# Reading the interface between a minibinder and a DUF3562 protein

The target is a DUF3562 domain-containing protein from Burkholderiaceae, and the sequence used here may be just one domain of it.

Target sequence: MAEHNAEEIVRAIASDLHMPSETVSKMFSDVWAEFSDGATITDYLPLLVARRVRENLRSNPPSRH

Starting binder, a 93-residue minibinder: NELKRLLKKRAKKLKKILRKGGLSKKEKSRIYEGFTDVIVDYMEENPDDESAKKIAKIGVRAARKLVRAIRAGKSSDDLIKIFDELENELDNN

Here is the predicted structure of the unmutated complex.
Amino acid sequence: MAEHNAEEIVRAIASDLHMPSETVSKMFSDVWAEFSDGATITDYLPLLVARRVRENLRSNPPSRH
Amino acid sequence: NELKRLLKKRAKKLKKILRKGGLSKKEKSRIYEGFTDVIVDYMEENPDDESAKKIAKIGVRAARKLVRAIRAGKSSDDLIKIFDELENELDNN
Repeated sequence: MAEHNAEEIVRAIASDLHMPSETVSKMFSDVWAEFSDGATITDYLPLLVARRVRENLRSNPPSRH
Repeated sequence: NELKRLLKKRAKKLKKILRKGGLSKKEKSRIYEGFTDVIVDYMEENPDDESAKKIAKIGVRAARKLVRAIRAGKSSDDLIKIFDELENELDNN
């Protein structure tokens, strides 16, 4: 199921972008909810969510902190 | 199908980069992103392509192997093996 797979992806993003895992996890969950609302829960959804999270963090890095 | 062709082409390109050696974990993460972008881009542009859904599942499985290997600090050779396994699966499906 996508939620139990998310921990690996969240940890990878956090390590790659030097962000706290809790911050990435919250963002991943928020983006996941946005995509799954209409939805198409697909096998690639974790990859789509991960890409959006990376885009957000790269474009608006810790300046929000 | 078109997604299969795209994944095979990207896997070949990424293996060439990996064979040069000396890649950091960050550079390996960029290889992972370049691979997964093919899946996401294609499926977002072609949501009704039923023949691509099976191929996307194969691609997603390889992506999970890649992220696990990168997190574990595996070598470029281990990533190349994952791409070799992917190409074999695509040839058989």

The site on the target spans two helical stretches and nearby loops. One stretch carries Glu8, Ile9, Arg11, Ala12, Ile13, Ser15 and Asp16. The other offers Leu47, Leu48, Arg51 and Arg54, with Asp43 and Tyr44 in the loop before it. The binder meets this surface with its helices 2 and 3.

Every structure and outcome here is computed, not measured, with changes in binding reflecting how a structure prediction model rates each interface. All mutations are in the binder, and each mutant is built from the running best and compared with it.

## Along binder helix 2

Binder Val40 rests against the target's Leu47, Leu48 and Arg51. What happens when V40F puts an aromatic ring there?

Result: The modelled interface deteriorates sharply, and the binder can no longer be placed reliably on the target. The likely reason is size. Phenylalanine is hydrophobic like valine, but a space that suits valine may have no room for a ring.

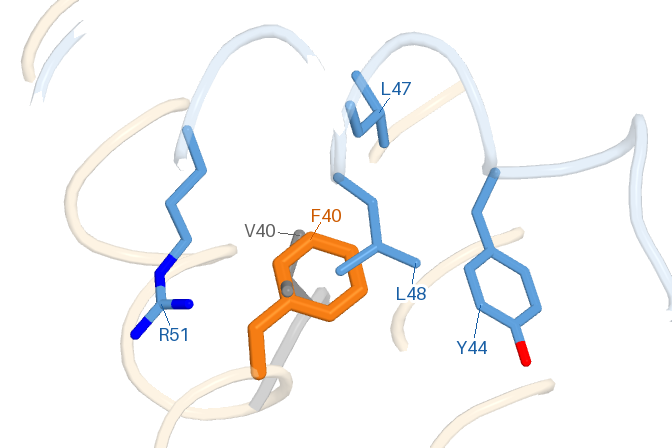
V40F beside target Tyr44, Leu47, Leu48 and Arg51, with the old side chain in gray, the new one in orange and target residues in blue. The close-ups each come from a single predicted structure, whose polar contacts are dashed; the text follows the consensus of the predictions, so the two can differ.

Binder Arg30 lies near the target's Arg58, one positive charge beside another. How does R30N, with its short neutral amide, compare?

Result: Predicted affinity decreases. Asn30 makes no lasting contact with the target, although binder Ile39 now meets target Leu47 and binder Val67 meets target Glu8. These contacts do not explain the loss, though asparagine's weak preference for helices may contribute.

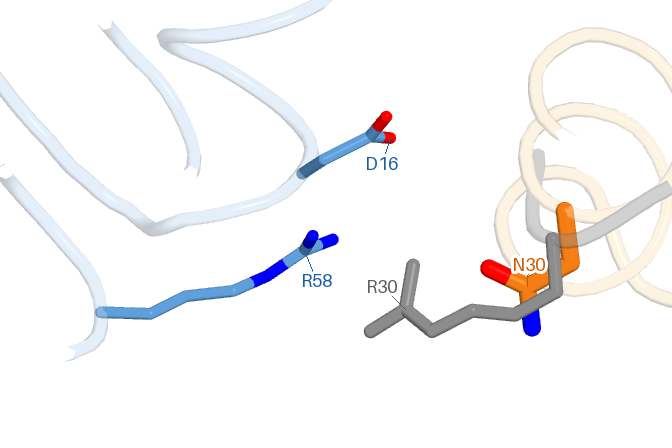
R30N with target Asp16 and Arg58.

And if R30S replaces the same arginine, still near target Arg58, with a small hydroxyl side chain?

Result: This mutant is also a poorer predicted binder. Ser30 finds no stable partner, while binder Val67 again meets target Glu8. Both replacements suggest that arginine offers something that outweighs the apparent repulsion, perhaps helix stability or a longer-range attraction to target Asp16.

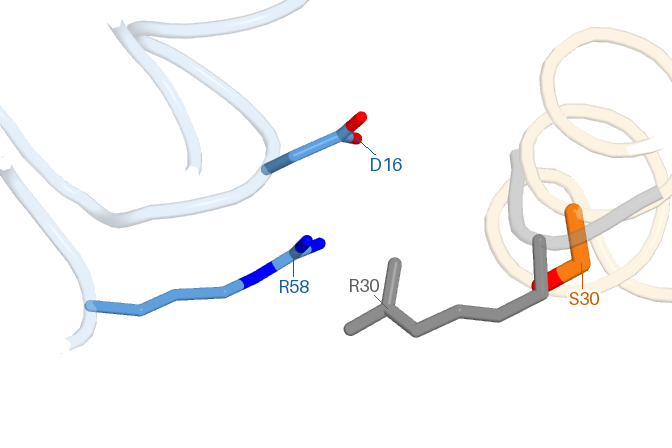
R30S with target Asp16 and Arg58.

Next door, binder Ser29 only grazes the target's Asp16. What comes of removing its hydroxyl with S29A?

Result: The mutation is predicted to be neutral, and the starting design remains the running best. Ala29 grazes Asp16 just as lightly, so the hydroxyl probably contributes little in this setting.

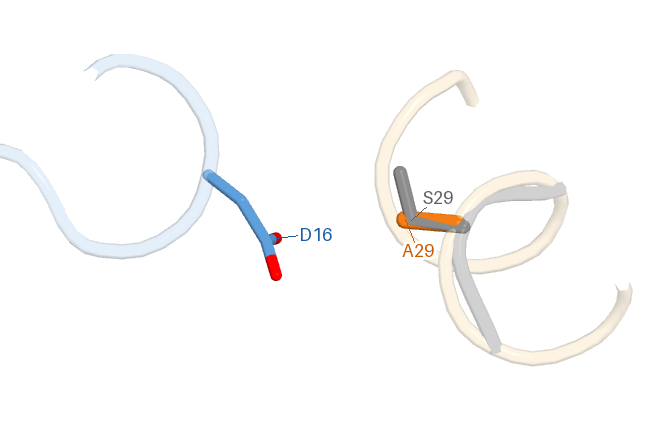
S29A with target Asp16.

Toward the other end of the helix, binder Met43 lies against the target's Tyr44. How does M43V, shorter and branched, fare?

Result: Predicted affinity decreases steeply, and no trustworthy arrangement of the complex emerges. Methionine's long, flexible chain can mould itself to an aromatic ring, and valine probably lacks the reach and shape to do so.

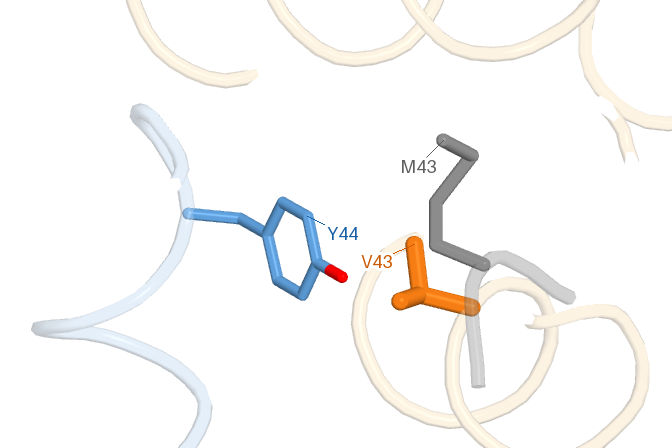
M43V with target Tyr44.

Early in helix 2, binder Lys26 makes only glancing contact with the target's Asp16. What does K26Q do by exchanging its charge for a neutral amide?

Result: The modelled interface improves, and K26Q is carried forward in the running best. Gln26 still only brushes Asp16, so the contacts leave the gain unexplained. A lysine near an aspartate is evidently not always worth keeping.

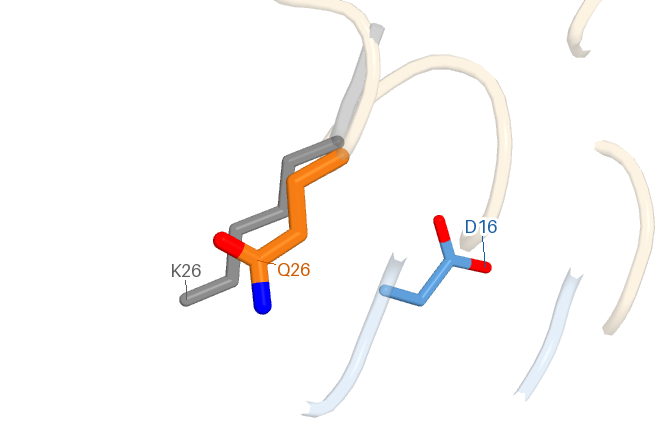
K26Q with target Asp16.

## The target's edge from Arg11 to Asp16

On helix 3, binder Arg71 leans on the target's Arg11 and Ala12, bringing two positive charges together. What follows from R71M?

Result: Predicted affinity increases, and the running best becomes K26Q+R71M. Met71 keeps both contacts and adds target Ser15. On helix 2, binder Lys25 gains a hydrogen bond to Ser15 and a salt bridge to target Asp16, whose backbone now hydrogen-bonds with binder Gln26. Methionine plausibly preserves the packing of a long side chain while removing the repulsion, letting this edge settle closer.

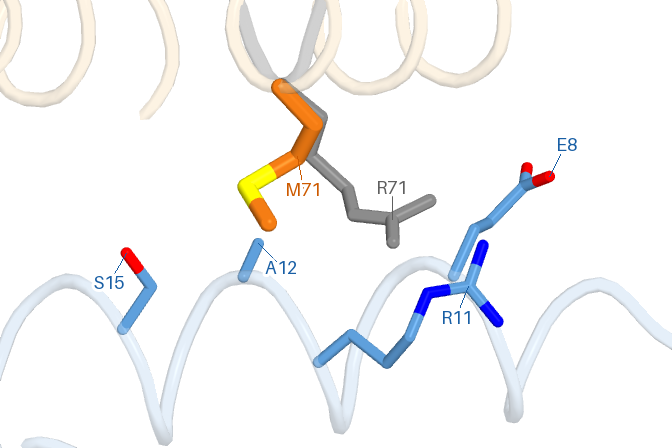
R71M with target Glu8, Arg11, Ala12 and Ser15.

Binder Lys25 now has those polar links to target Ser15 and Asp16. What is the effect of making it hydrophobic with K25L?

Result: The mutation is predicted to be strongly deleterious. Leu25 hardly reaches Ser15, and other contacts shift: binder Ser29 presses on Asp16 and hydrogen-bonds to target Arg54, while target Leu47 gains binder Ile39 and loses binder Val60. The lost polar links may matter, but the distant changes suggest that the binder also sits differently.

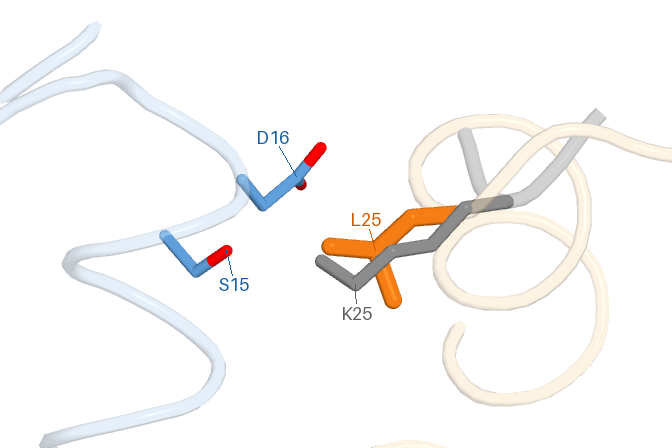
K25L with target Ser15 and Asp16.

## The central patch and its flanks

In the middle of helix 2, binder Asp37 forms a salt bridge with the target's Arg51. D37E keeps the charge and adds one methylene group, so what should we expect?

Result: This is a far poorer predicted binder, with no dependable bound structure. A salt bridge needs the right geometry as well as opposite charges, and the longer side chain may overshoot its partner or crowd its neighbours.

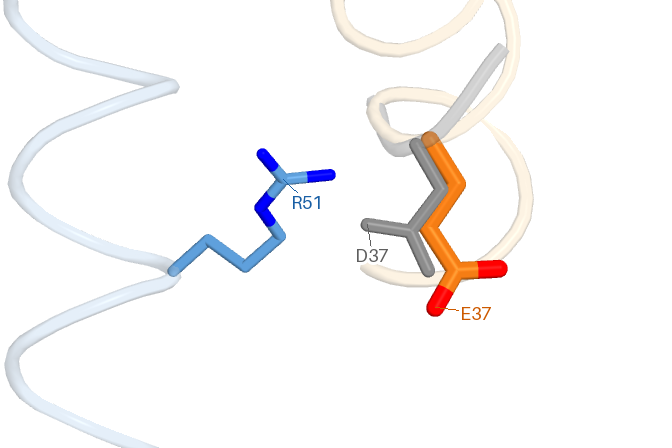
D37E with target Arg51.

Late in helix 2, binder Glu44 hydrogen-bonds to the target's Tyr44 and lies against both that ring and target Leu48. How does the uncharged E44M compare?

Result: Predicted affinity is essentially unchanged, and the running best keeps its glutamate. Met44 retains only the Leu48 contact. Farther off, target Asp16 trades its bonds to binder Lys25 and Ser29 for a salt bridge with binder Arg30, which also nears target Arg54. The hydrogen bond to Tyr44 appears dispensable, or its loss is offset.

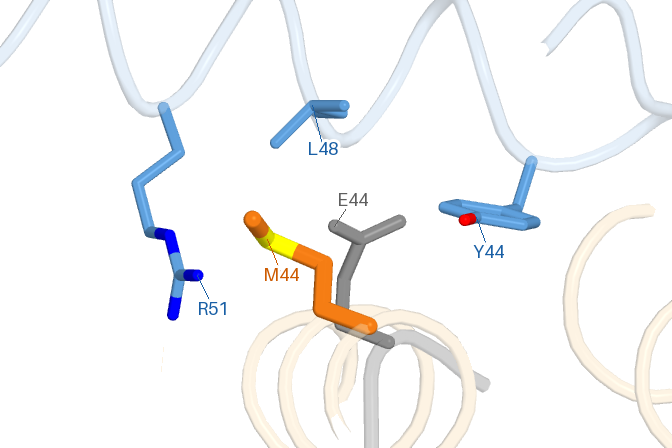
E44M with target Tyr44, Leu48 and Arg51.

On helix 3, binder Arg64 touches the target's Asn5 and forms a salt bridge with its Glu8. What does the broad ring of R64W bring?

Result: The modelled interface deteriorates. Trp64 reaches target Asn5, Ile9 and Pro46 but cannot pair with Glu8. Binder Lys25 and Ser29 lose their polar links to the target, while binder Arg30 pairs with target Asp16 and approaches Arg54. The extra packing probably fails to repay the lost salt bridge and the accompanying shift.

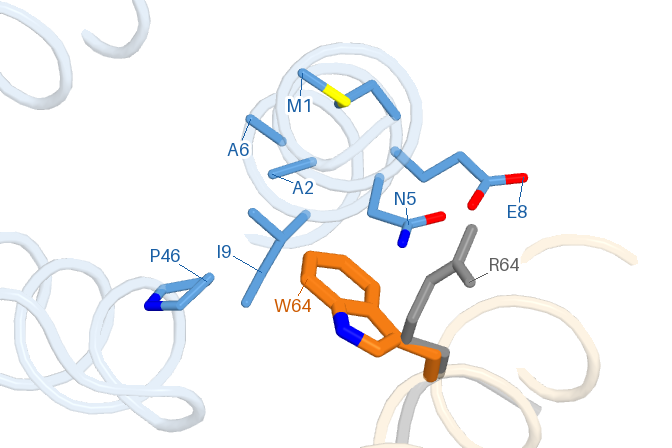
R64W among target residues including Asn5, Glu8, Ile9 and Pro46.

Back on helix 2, binder Glu33 lies against the target's Arg54 and forms salt bridges with it and Arg58, yet also sits near the target's negative Asp16. What happens when E33K reverses the charge?

Result: Predicted affinity decreases greatly, and the binder has no well-defined place on the target. Lysine might suit Asp16, but it would also face two arginines, and that repulsion probably dominates.

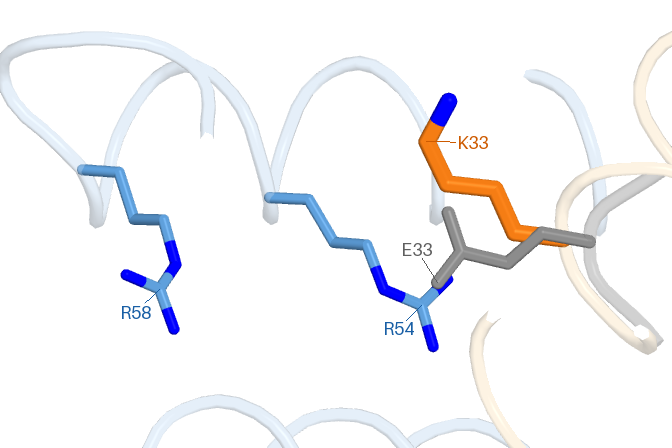
E33K with target Arg54 and Arg58.

One turn along, binder Thr36 sits against the target's Leu47. How does T36W fare, offering that leucine a large aromatic surface?

Result: The mutant is a much poorer predicted binder, and its docking is too uncertain to read contacts from. As at binder position 40, a small residue facing Leu47 probably lets the helices approach closely, whereas a bulky one holds them apart.

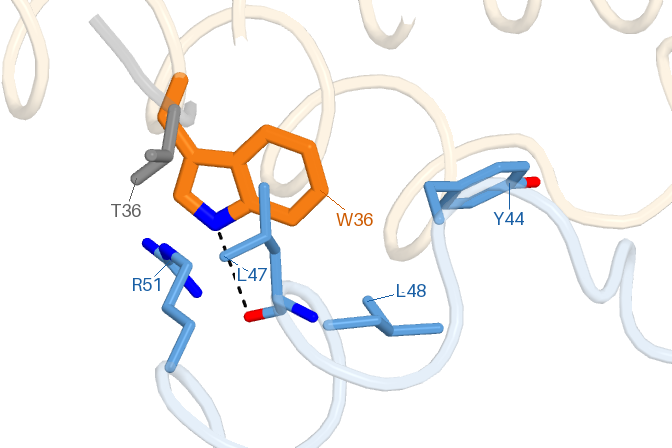
T36W with target Tyr44, Leu47, Leu48 and Arg51.

Return to binder Met43 and its contact with target Tyr44. What about M43L, which keeps roughly the same size and hydrophobicity?

Result: The modelled interface deteriorates severely. Leu43 still meets Tyr44, but binder Lys25 and Ser29 lose their polar links, and binder Arg30 pairs with target Asp16. Those contacts hardly explain so large a loss. Since valine also fares badly, a branched aliphatic chain may fit poorly here.

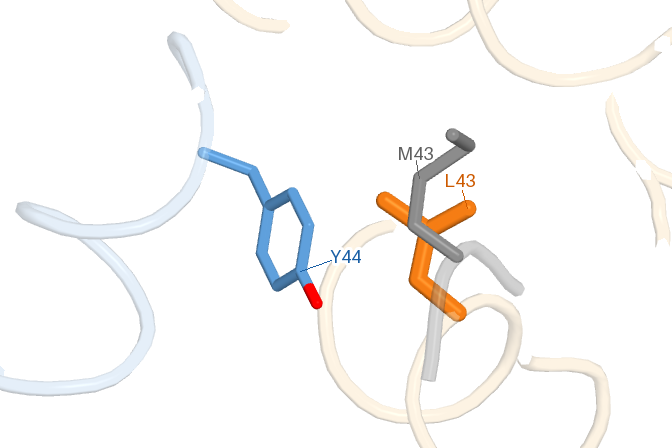
M43L with target Tyr44.

Its neighbour, binder Glu44, still hydrogen-bonds to target Tyr44 and rests on it and Leu48. What does leucine do at this position, in E44L?

Result: The mutation is predicted to be neutral and is not kept. Like methionine, Leu44 contacts only Leu48, which suggests that this packing is enough. Binder Arg30 again pairs with target Asp16 near Arg54, and binder Lys25 and Ser29 lose their polar links. Because those links vanish here at no evident cost, their loss alone is unlikely to explain K25L or M43L.

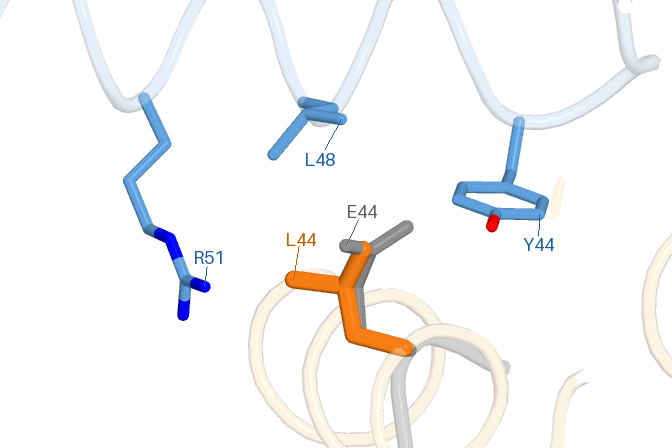
E44L with target Tyr44, Leu48 and Arg51.

## Between the target's helices, and out to the periphery

Consider binder Glu33 again, paired with target Arg54 and Arg58 and close to Asp16. What happens when E33F replaces its charge with an aromatic ring?

Result: This mutant is a better predicted binder, and the running best becomes K26Q+R71M+E33F. Phe33 nestles against target Ala12, Ile13, Asp16 and Arg54, spanning both helical stretches. Binder Gln26 gains packing and a backbone hydrogen bond with target Ser15, while binder Lys25 and Ser29 lose their polar links and Lys25 nears target Arg11. Covering nonpolar surface and easing repulsion from Asp16 probably outweigh the lost salt bridges, and unlike lysine, the ring brings no positive charge to the arginines.

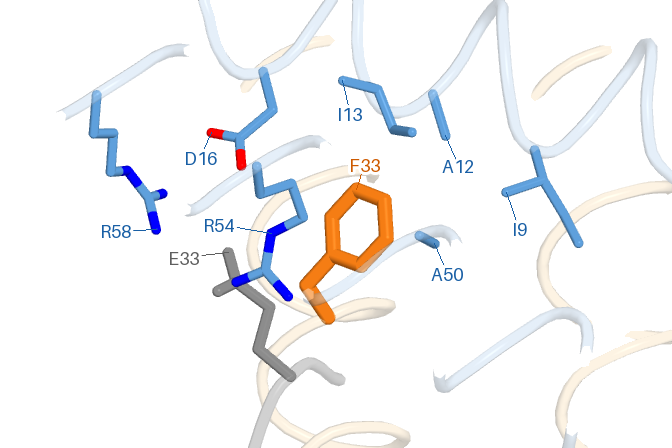
E33F among target residues including Ala12, Ile13, Asp16, Arg54 and Arg58.

Binder Asn88, on helix 4, has no persistent contact with the target. What does an added positive charge do in N88K?

Result: Predicted affinity holds about level, and the running best keeps Asn88. Lys88 finds no partner either, presumably because it is too far from the site.

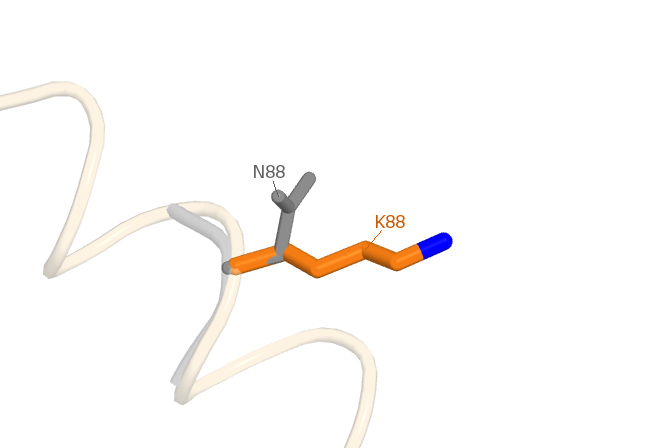
N88K, with no target residue near enough to be drawn.

Binder Met43 continues to lie against target Tyr44. How does M43Y fare, setting one aromatic ring beside another?

Result: The mutation is predicted to be deleterious. Tyr43 does contact Tyr44, but binder Glu44 loses its hydrogen bond and packing with that ring and pairs with target Arg51, while binder Val40 loses target Leu48. The rigid ring probably disturbs its neighbours, consistent with a position that prefers a flexible, unbranched chain.

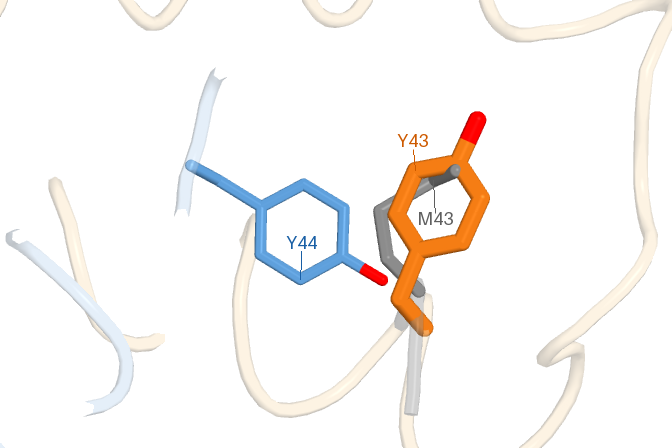
M43Y with target Tyr44.

## The interface as a whole

The best design overall is K26Q+E33F+R71M, a far better predicted binder than the starting design, with a confidently modelled interface.

Final sequence: NELKRLLKKRAKKLKKILRKGGLSKQEKSRIYFGFTDVIVDYMEENPDDESAKKIAKIGVRAARKLVRAIMAGKSSDDLIKIFDELENELDNN

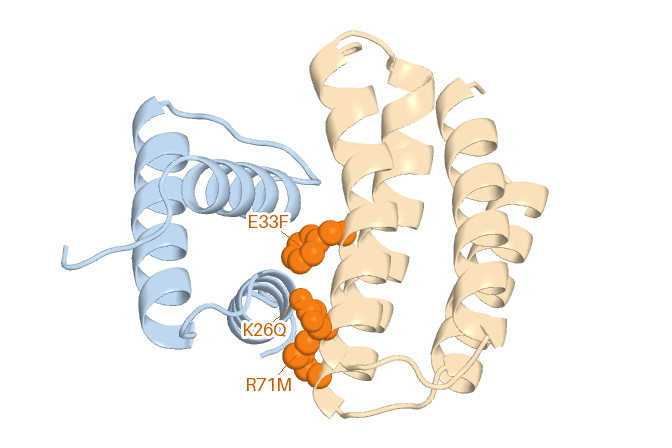
The whole final complex, with the target in pale blue, the binder in pale orange and the side chains that differ from the start as orange spheres.

What, then, does this target want from a binder? At the centre, the predictions favor a close fit: compact Thr36 and Val40 against the target's Leu47 and Leu48 patch, and flexible Met43 against its Tyr44. They favor a short acid at binder position 37. In the final model Asp37 pairs with target Arg54, and the untested binder Asp41 with Arg51.

Toward the target's Arg11 to Asp16 edge, the predictions favor uncharged side chains at three binder positions: an aromatic ring at 33, methionine at 71, and glutamine at 26, which ends up hydrogen-bonding with target Ser15, Asp16 and His18. Removing charge is no general rule, however, since binder Lys25, Arg30 and Arg64 each outperform the replacements tried. Binder positions 29, 44 and 88 tolerate the mutations made there.

The changes to avoid, by these predictions, are bulky rings at binder positions 36 and 40, a longer acid at 37, a positive charge at 33, and branched or aromatic substitutes for Met43.